# Nanobody design against the D-alanyl carrier protein of Streptococcus pneumoniae

Target sequence: MDIKSEVIEIIDELFMEDVSDMMDEDLFDAGVLDSMGTVELIVEIENRFDIRVPVTEFGRDDWNTANKIIAGIVELQNA

Starting nanobody (numbered sequentially, not by an antibody scheme): QVQLVESGGGLVQAGGSLRLSCAASGSTFSIKADGWYRQAPGKERELVAAIVRKYDTPYYADSVKGRFTISRDNAKNTVYLQMNSLKPEDTAVYYCAAYLGRRGYTYWGQGTQVTVSS

Here is the predicted structure of the unmutated complex.
Amino acid sequence: MDIKSEVIEIIDELFMEDVSDMMDEDLFDAGVLDSMGTVELIVEIENRFDIRVPVTEFGRDDWNTANKIIAGIVELQNA
Amino acid sequence: QVQLVESGGGLVQAGGSLRLSCAASGSTFSIKADGWYRQAPGKERELVAAIVRKYDTPYYADSVKGRFTISRDNAKNTVYLQMNSLKPEDTAVYYCAAYLGRRGYTYWGQGTQVTVSS
């Protein structure tokens, strides 16, 4: 399963939200994410993709859309 | 229906330590994450530390990383925040939170004051 499909699945599993048609929408403005939900998502991503997400590099603006999340994962896997 | 009770706040000099406790009671099996938030006067409430129960992995805000440690005692339904190397900017009311998931309830304690004097 590719990274895009995995991210869509994770968001559905955690938040019961299908973001496949809103990949560039701000997930905080859409009500999908809040502060604790973001922590839940980061921890799930770290475990699913076997990466470490540095909190200082990926603030709200770096993780606020599904496409940005995907880009962040790709960047961290290639670092 | 979760009740949370914080304890352990107080006045401490800069460089000192405090340990906060948050005892949970009620229907605690639905909690997905435990957290500590803080709110300083005139500022918004901010997440300081959390544990996501699925992985038992801690998360820390950058401002406290390396100084604060969150832990959980499952048998006692209690979450702790060990605060070391305290700074005046750590002064705030600290709230424990029980997060039941998106659009679920987040339950809050009443808060405990932490004051760090220089």
């Amino acid at each position: 399963m590719d990274i895009k499909s995995e991210v869509i699945e994770i968001i559905d599993e955690l938040f019961m939200e299908d973001v496949s048609d809103m990949m560039d929408e701000d997930l905080f403005d859409a009500g999908v994410l809040d502060s604790m939900g973001t922590v839940e998502l980061i921890v799930e991503i770290e475990n699913r993709f076997d990466i470490r997400v540095p909190v200082t590099e990926f603030g709200r603006d770096d993780w606020n859309t599904a496409n940005k999340i995907i880009a962040g994962i790709v960047e961290l896997q290639n670092a | 229906q979760v009740q949370l009770v914080e304890s352990g706040g107080g006045l401490v000099q800069a460089g000192g330590s405090l340990r906060l406790s948050c005892a949970a009671s009620g229907s605690t099996f639905s909690i997905k994450a435990d957290g500590w938030y803080r709110q300083a006067p005139g500022k918004e409430r901010e997440l300081v530390a959390a544990i996501v129960r699925k992985y038992d992995t801690p998360y820390y805000a950058d401002s406290v990383k390396g100084r604060f440690t969150i832990s959980r005692d499952n048998a006692k339904n209690t979450v702790y925040l060990q605060m070391n190397s305290l700074k005046p900017e750590d002064t705030a009311v600290y709230y424990c939170a029980a997060y039941l998931g998106r659009r679920g309830y987040t339950y809050w304690g009443q808060g405990t004051q932490v004051t760090v004097s220089s």

Nothing was measured in the lab; every structure and every effect below was a computational prediction.

## Trial 1: T106->Y

Binder T106, in CDR3, had no consistent contact with the target. Relative to the starting design, T106->Y was predicted to bind better, and it became the incumbent.

The tyrosine hydrogen-bonded to target D34 and lay against target D34 and M36. Its ring likely bridged a gap that threonine was too short to cross. Binder R102 also rearranged, picking up target M16 while losing target F15, a salt bridge to E17 and a hydrogen bond to the G31 backbone.

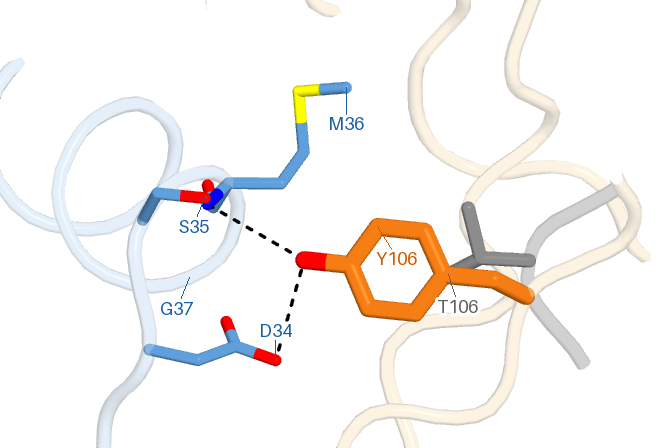
T106->Y beside target D34, S35, M36 and G37, with the old side chain gray, the new one orange and target residues blue. Throughout, dashed lines are the polar contacts of just the one model drawn; the description keeps to bonds found in a majority of the models.

## Trial 2: G101->F

Binder G101, in CDR3, only grazed target L14, F15 and E40. What G101->F did, basically, was leave predicted binding about where it had been. The incumbent stayed.

The new ring rested on target F15 and M16. Binder R102 regained its salt bridge to target E17 but let go of M16, and binder R103 hydrogen-bonded to the target F28 backbone. The extra contacts brought no clear benefit.

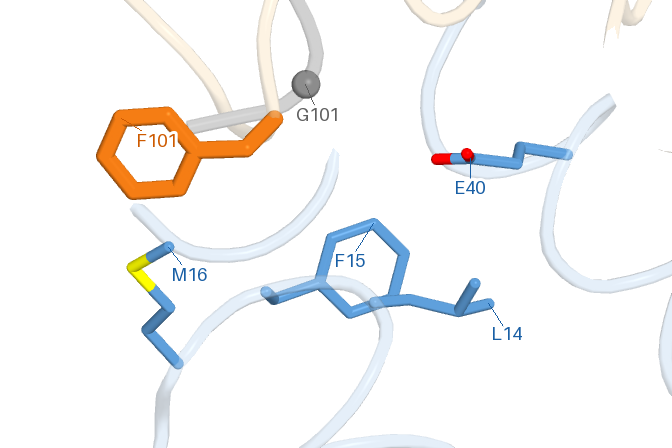
G101->F with target L14, F15, M16 and E40.

## Trial 3: Y106->I

Binder Y106 covered target D34 and M36 and hydrogen-bonded to D34. With Y106->I, predicted binding was greatly diminished, and the tyrosine was kept.

Isoleucine hardly reached either residue, and binder A50 lost its contact with target M36. Hydrophobicity alone seemed insufficient at a position that called for reach and perhaps a hydrogen-bond donor.

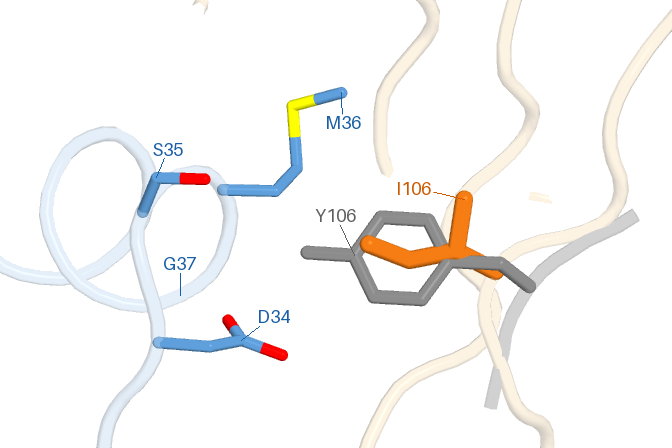
Y106->I with target D34, S35, M36 and G37.

## Trial 4: A33->M/G101->P

Binder A33, in CDR1, sat against target M36, while binder G101 skimmed target L14, F15 and E40. Relative to the incumbent, A33->M/G101->P was expected to bind much worse and was discarded.

M33 reached target M36, V39 and E40, and P101 met target F15. However, binder A50 lost target M36 and binder V52 lost target V39. Methionine may have crowded its neighbours, or proline may have constrained CDR3; the trial could not separate the two.

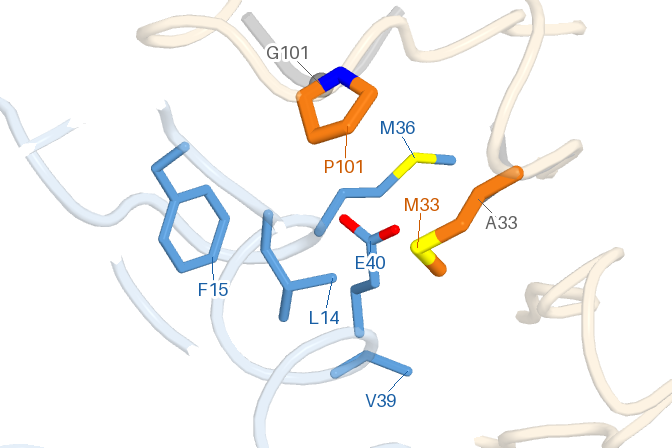
A33->M/G101->P with target L14, F15, M36, V39 and E40.

## Trial 5: G104->Y/Y106->F

Binder G104, in CDR3, brushed target D34, and binder Y106 held target D34 and M36. The predicted effect of G104->Y/Y106->F was to reduce binding, so the incumbent stood.

Y104 was still only marginally in contact with target D34. F106 kept the packing on target D34 and M36 but had no hydroxyl for the hydrogen bond, and binder Y59 gained target V55. The missing bond was a plausible cause, though replacing a flexible glycine could also have cost something.

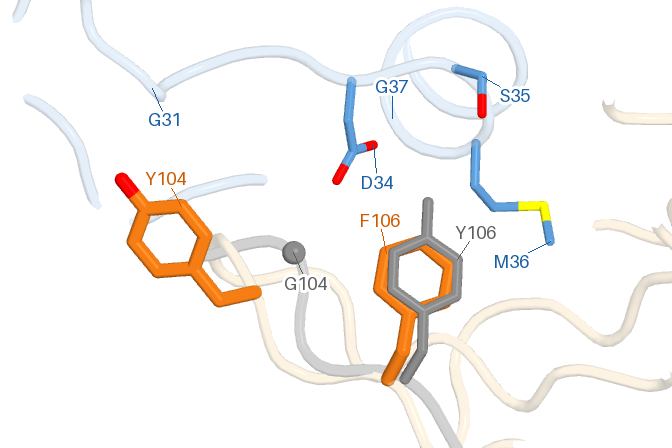
G104->Y/Y106->F with target G31, D34, S35, M36 and G37.

## Trial 6: K32->Y/V52->P

Binder K32, in CDR1, made glancing contact with target E40. Binder V52, in CDR2, lay across V39, E40 and V43 on a target helix. In the K32->Y/V52->P mutant, modelled binding was diminished, and neither mutation was kept.

Y32 reached target L14, but P52 retained only target V43. Binder A33 and Y99 gained target E40 and binder R102 regained target F15, while framework Y37 of the binder lost target M36 and its hydrogen bond to S35. Thinner coverage of the helix may have contributed, but neither mutation was tested alone.

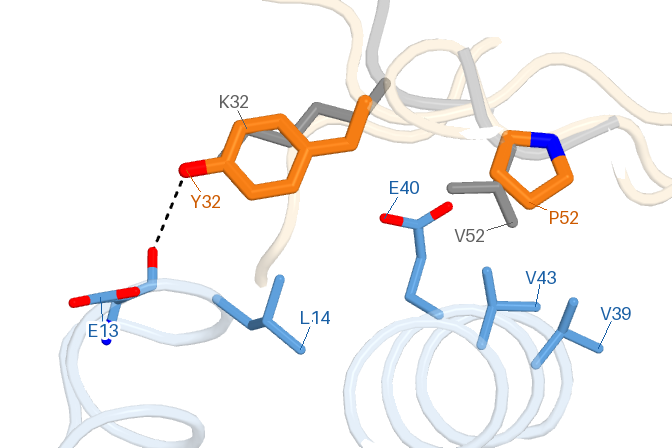
K32->Y/V52->P with target E13, L14, V39, E40 and V43.

## Trial 7: Y99->W/Y106->I

Binder Y99, in CDR3, rested on target M36 and G37, and binder Y106 on target D34 and M36. Compared with the incumbent, Y99->W/Y106->I was predicted to bind far worse and was dropped.

W99 added target F15 and E40 and hydrogen-bonded to target D34, which I106 scarcely touched. Binder L47 and A50 lost target S35 and M36, respectively. Y106->I alone had already caused a large predicted loss, so this showed mainly that tryptophan at 99 could not rescue it.

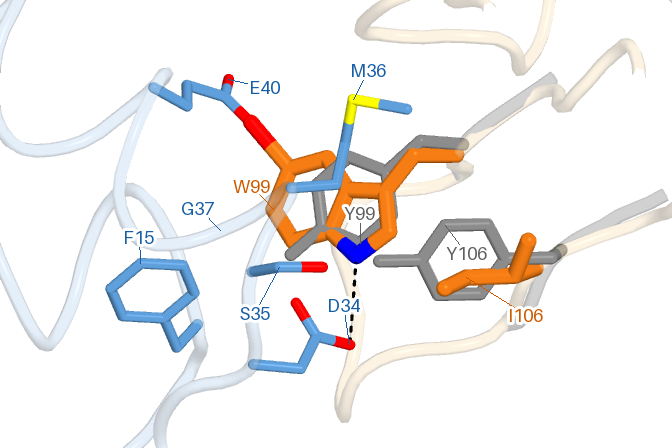
Y99->W/Y106->I with target F15, D34, S35, M36, G37 and E40.

## Trial 8: V52->I

Binder V52 lay against target V39, E40 and V43. What V52->I did, in essence, was boost predicted binding. It joined Y106 in the new incumbent.

Isoleucine touched the same residues, so the contacts alone did not explain the gain. Its extra carbon may have filled the space beside the two target valines more snugly while preserving a branched, nonpolar shape.

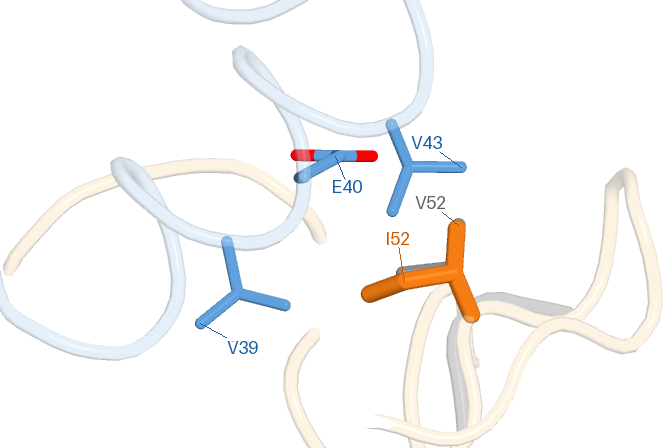
V52->I with target V39, E40 and V43.

## Trial 9: K54->H/Y106->N

Binder K54, in CDR2, formed a salt bridge with target E44 and sat near the like charge of target R48. Binder Y106 engaged target D34 and M36. For K54->H/Y106->N, expected binding was sharply diminished, and the incumbent was retained.

The nanobody docked differently, with H54 just brushing target E46, N47 and D50 and N106 making no lasting contact. Removing interactions in both CDR2 and CDR3 likely destabilized the original pose, though the share of each was unknown.

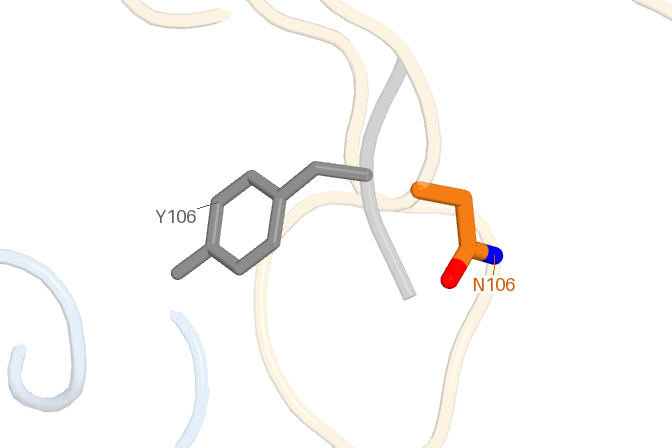
Y106->N, with the old binder laid onto the new pose and no target residue close enough to draw.

## Trial 10: K32->H/R102->S

Binder K32 grazed target E40, and binder R102, in CDR3, leaned on target F15 and M16. Relative to the incumbent, K32->H/R102->S was predicted to bind better, and both mutations were carried forward.

H32 packed against target L14 and E40 and hydrogen-bonded to E40. S102 kept target M16, while binder Y99 took up target F15. Binder Y37 lost its hydrogen bond to target S35, and binder R103 lost target G31 and D34. The compact histidine ring may have suited this partly nonpolar, partly acidic spot, and serine may have made room for binder Y99, but the credit belonged to the pair.

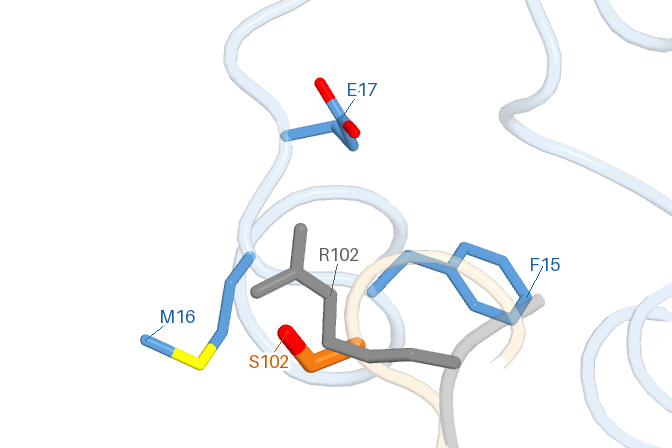
R102->S with target F15, M16 and E17.

## Trial 11: Y59->L

Binder Y59, in CDR2, rested on target V39. What Y59->L did was cut predicted binding steeply, and it was not adopted.

Leucine touched both target V39 and V43, but the pose shifted. The broad tyrosine ring may have helped set the docking angle in a way that a shorter aliphatic side chain could not.

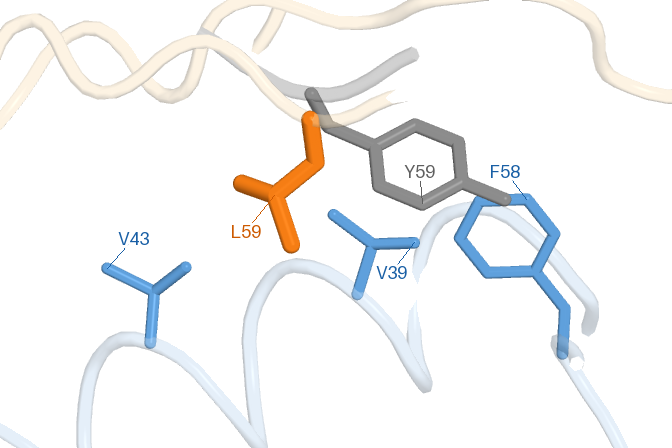
Y59->L with target V39, V43 and F58.

## Trial 12: Y99->G

Binder Y99 spanned target F15, M36 and G37. In mutant Y99->G, computed binding was greatly diminished, so Y99 stayed.

Glycine kept only a faint contact with target M36. Binder A33 gained target E40, but binder H32 lost target L14 and E40, including its hydrogen bond. The tyrosine seemed both to cover a nonpolar surface and to help hold CDR1 in place.

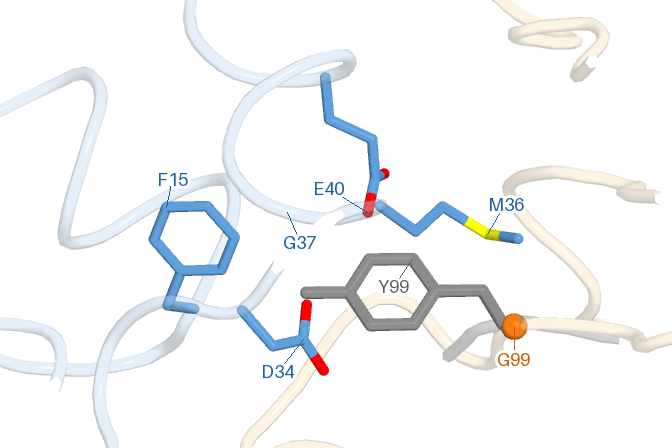
Y99->G with target F15, D34, M36, G37 and E40.

## Trial 13: G35->I

Binder G35, in CDR1, lay just within reach of target M36. Against the incumbent, G35->I was expected to bind worse and was set aside.

Isoleucine contacted target M36 and V39, but in a different pose. The absence of a side chain had likely left room for the target methionine, and filling that room may have forced the partners to rearrange.

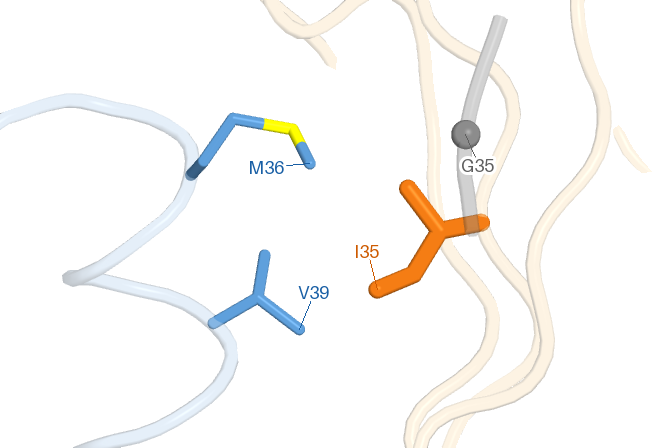
G35->I with target M36 and V39.

## Trial 14: Y99->W/Y106->W

Binder Y99 covered target F15, M36 and G37, while binder Y106 held target D34 and M36. The net effect of Y99->W/Y106->W was a large drop in predicted binding. Both tyrosines were retained.

The complex took another pose, with W99 on target L14, E40 and V43, and W106 on target M36, V39 and E40, hydrogen-bonded to E40. Two larger rings may have been too much for the original arrangement, so aromatic character alone did not appear sufficient.

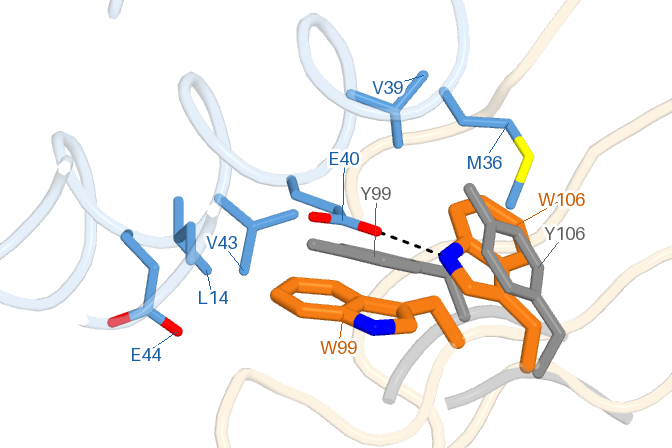
Y99->W/Y106->W, with the old binder laid onto the new pose, beside target L14, M36, V39, E40, V43 and E44.

## Trial 15: A33->G

The methyl group of binder A33 sat against target M36. With A33->G, modelled binding was heavily diminished, and the incumbent was unchanged.

Glycine nearly lost target M36; binder Y99 lost target F15, and binder Y59 gained target V55. Removing the methyl may have opened a cavity or loosened the backbone. Together with the earlier methionine variant, which had carried a second mutation, this suggested a tight size preference.

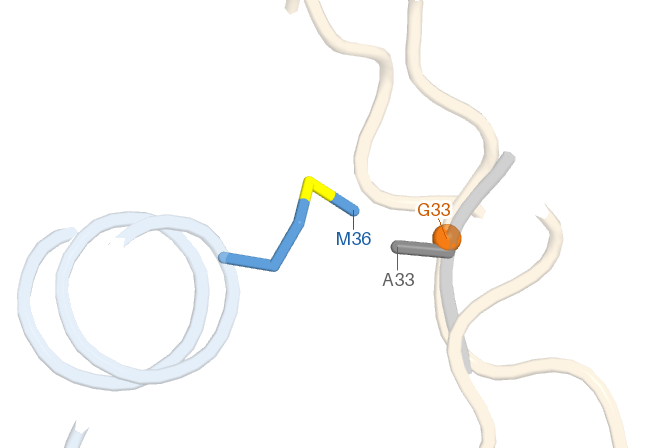
A33->G with target M36.

## Trial 16: Y106->R

Binder Y106 hydrogen-bonded to target D34 and packed against target D34 and M36. Relative to the incumbent, Y106->R was predicted to bind worse and was not kept.

Arginine formed a salt bridge with target D34 but gave up the packing. Charge pairing apparently could not replace a ring on the methionine, although the predicted loss was milder than with isoleucine, which had engaged neither residue well.

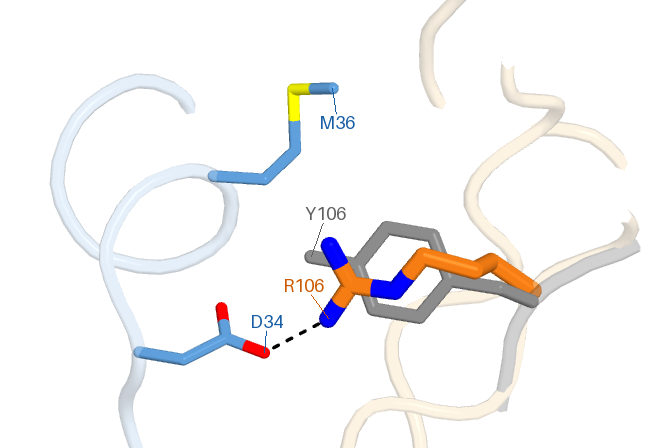
Y106->R with target D34 and M36.

## Trial 17: H32->K/S102->Y

Binder H32 touched target L14 and E40 and hydrogen-bonded to E40, and binder S102 touched target M16. What H32->K/S102->Y did, basically, was reduce predicted binding by a wide margin. The incumbent remained.

The restored lysine again only skimmed target E40. Y102 kept target M16, but binder Y99 lost target F15. This fitted a preference for histidine at 32 with a small residue at 102, without showing which mattered more.

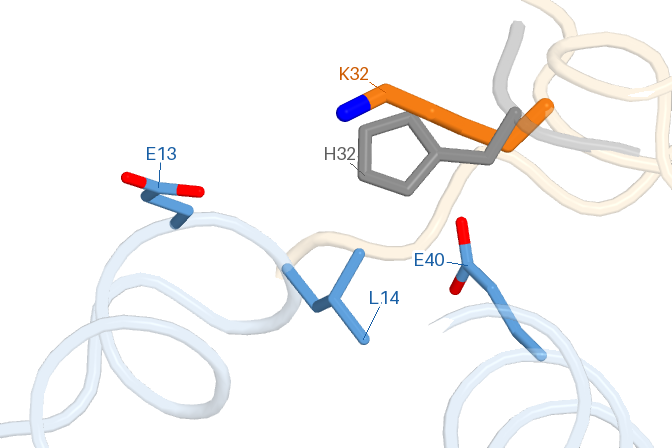
H32->K with target E13, L14 and E40.

## Trial 18: Y55->F/Y99->L

Binder Y55, in CDR2, lay along target V43, E44 and N47 and hydrogen-bonded to E44. Binder Y99 covered target F15, M36 and G37. In the Y55->F/Y99->L mutant, expected binding was greatly diminished, and the pair was discarded.

The pose changed: F55 moved to target E46, I51 and R52, with a backbone hydrogen bond to R52, and L99 touched only target E40. Losing the hydroxyl at 55, the ring at 99, or both could have released the original pose.

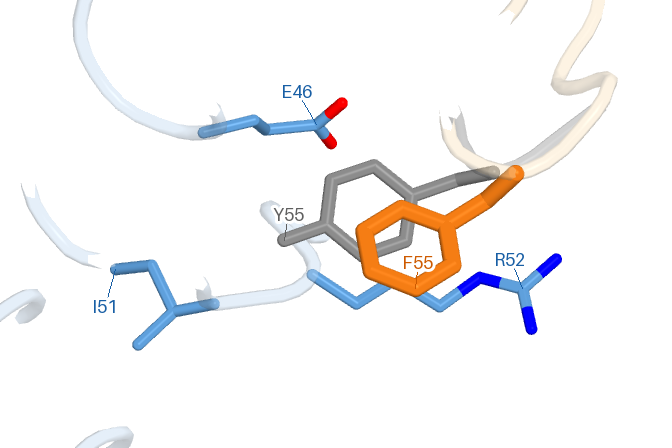
Y55->F, with the old binder laid onto the new pose, beside target E46, I51 and R52.

## The best design

The overall best was the incumbent from trial 10, carrying K32->H/V52->I/R102->S/T106->Y. It was predicted to bind far better than the starting nanobody, with a confidently modelled interface.

Final sequence: QVQLVESGGGLVQAGGSLRLSCAASGSTFSIHADGWYRQAPGKERELVAAIIRKYDTPYYADSVKGRFTISRDNAKNTVYLQMNSLKPEDTAVYYCAAYLGSRGYYYWGQGTQVTVSS

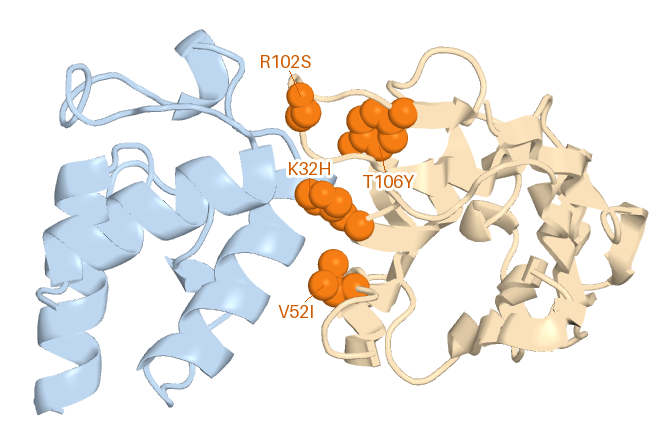
The whole final complex, with the target pale blue, the binder pale orange and side chains that differ from the start as orange spheres.

## What this target wants from a binder

The predictions favored a close fit around target M36, which was surrounded by binder A33, Y37, L47, A50, Y99 and Y106. Alanine suited binder position 33, and glycine suited 35. Tyrosine was preferred at 99, where it also covered target F15 and G37, and at 106, where it combined ring packing with a hydrogen bond to target D34.

Along the target helix from V39 to N47, the predictions favored isoleucine over valine at binder 52 and tyrosine over leucine at 59. Binder K54 and Y55 supplied polar contacts to target E44, though each was changed only alongside another mutation. Near target L14, E40 and M16, binder H32 and S102 were favored as a pair.

The predictions disfavored shrinking binder 33 or 99, filling 35, enlarging both CDR3 tyrosines together, and trading the ring at 106 for an aliphatic or charged side chain. Added contacts often came with a displaced pose or losses nearby, and were not in themselves a sign of better predicted binding.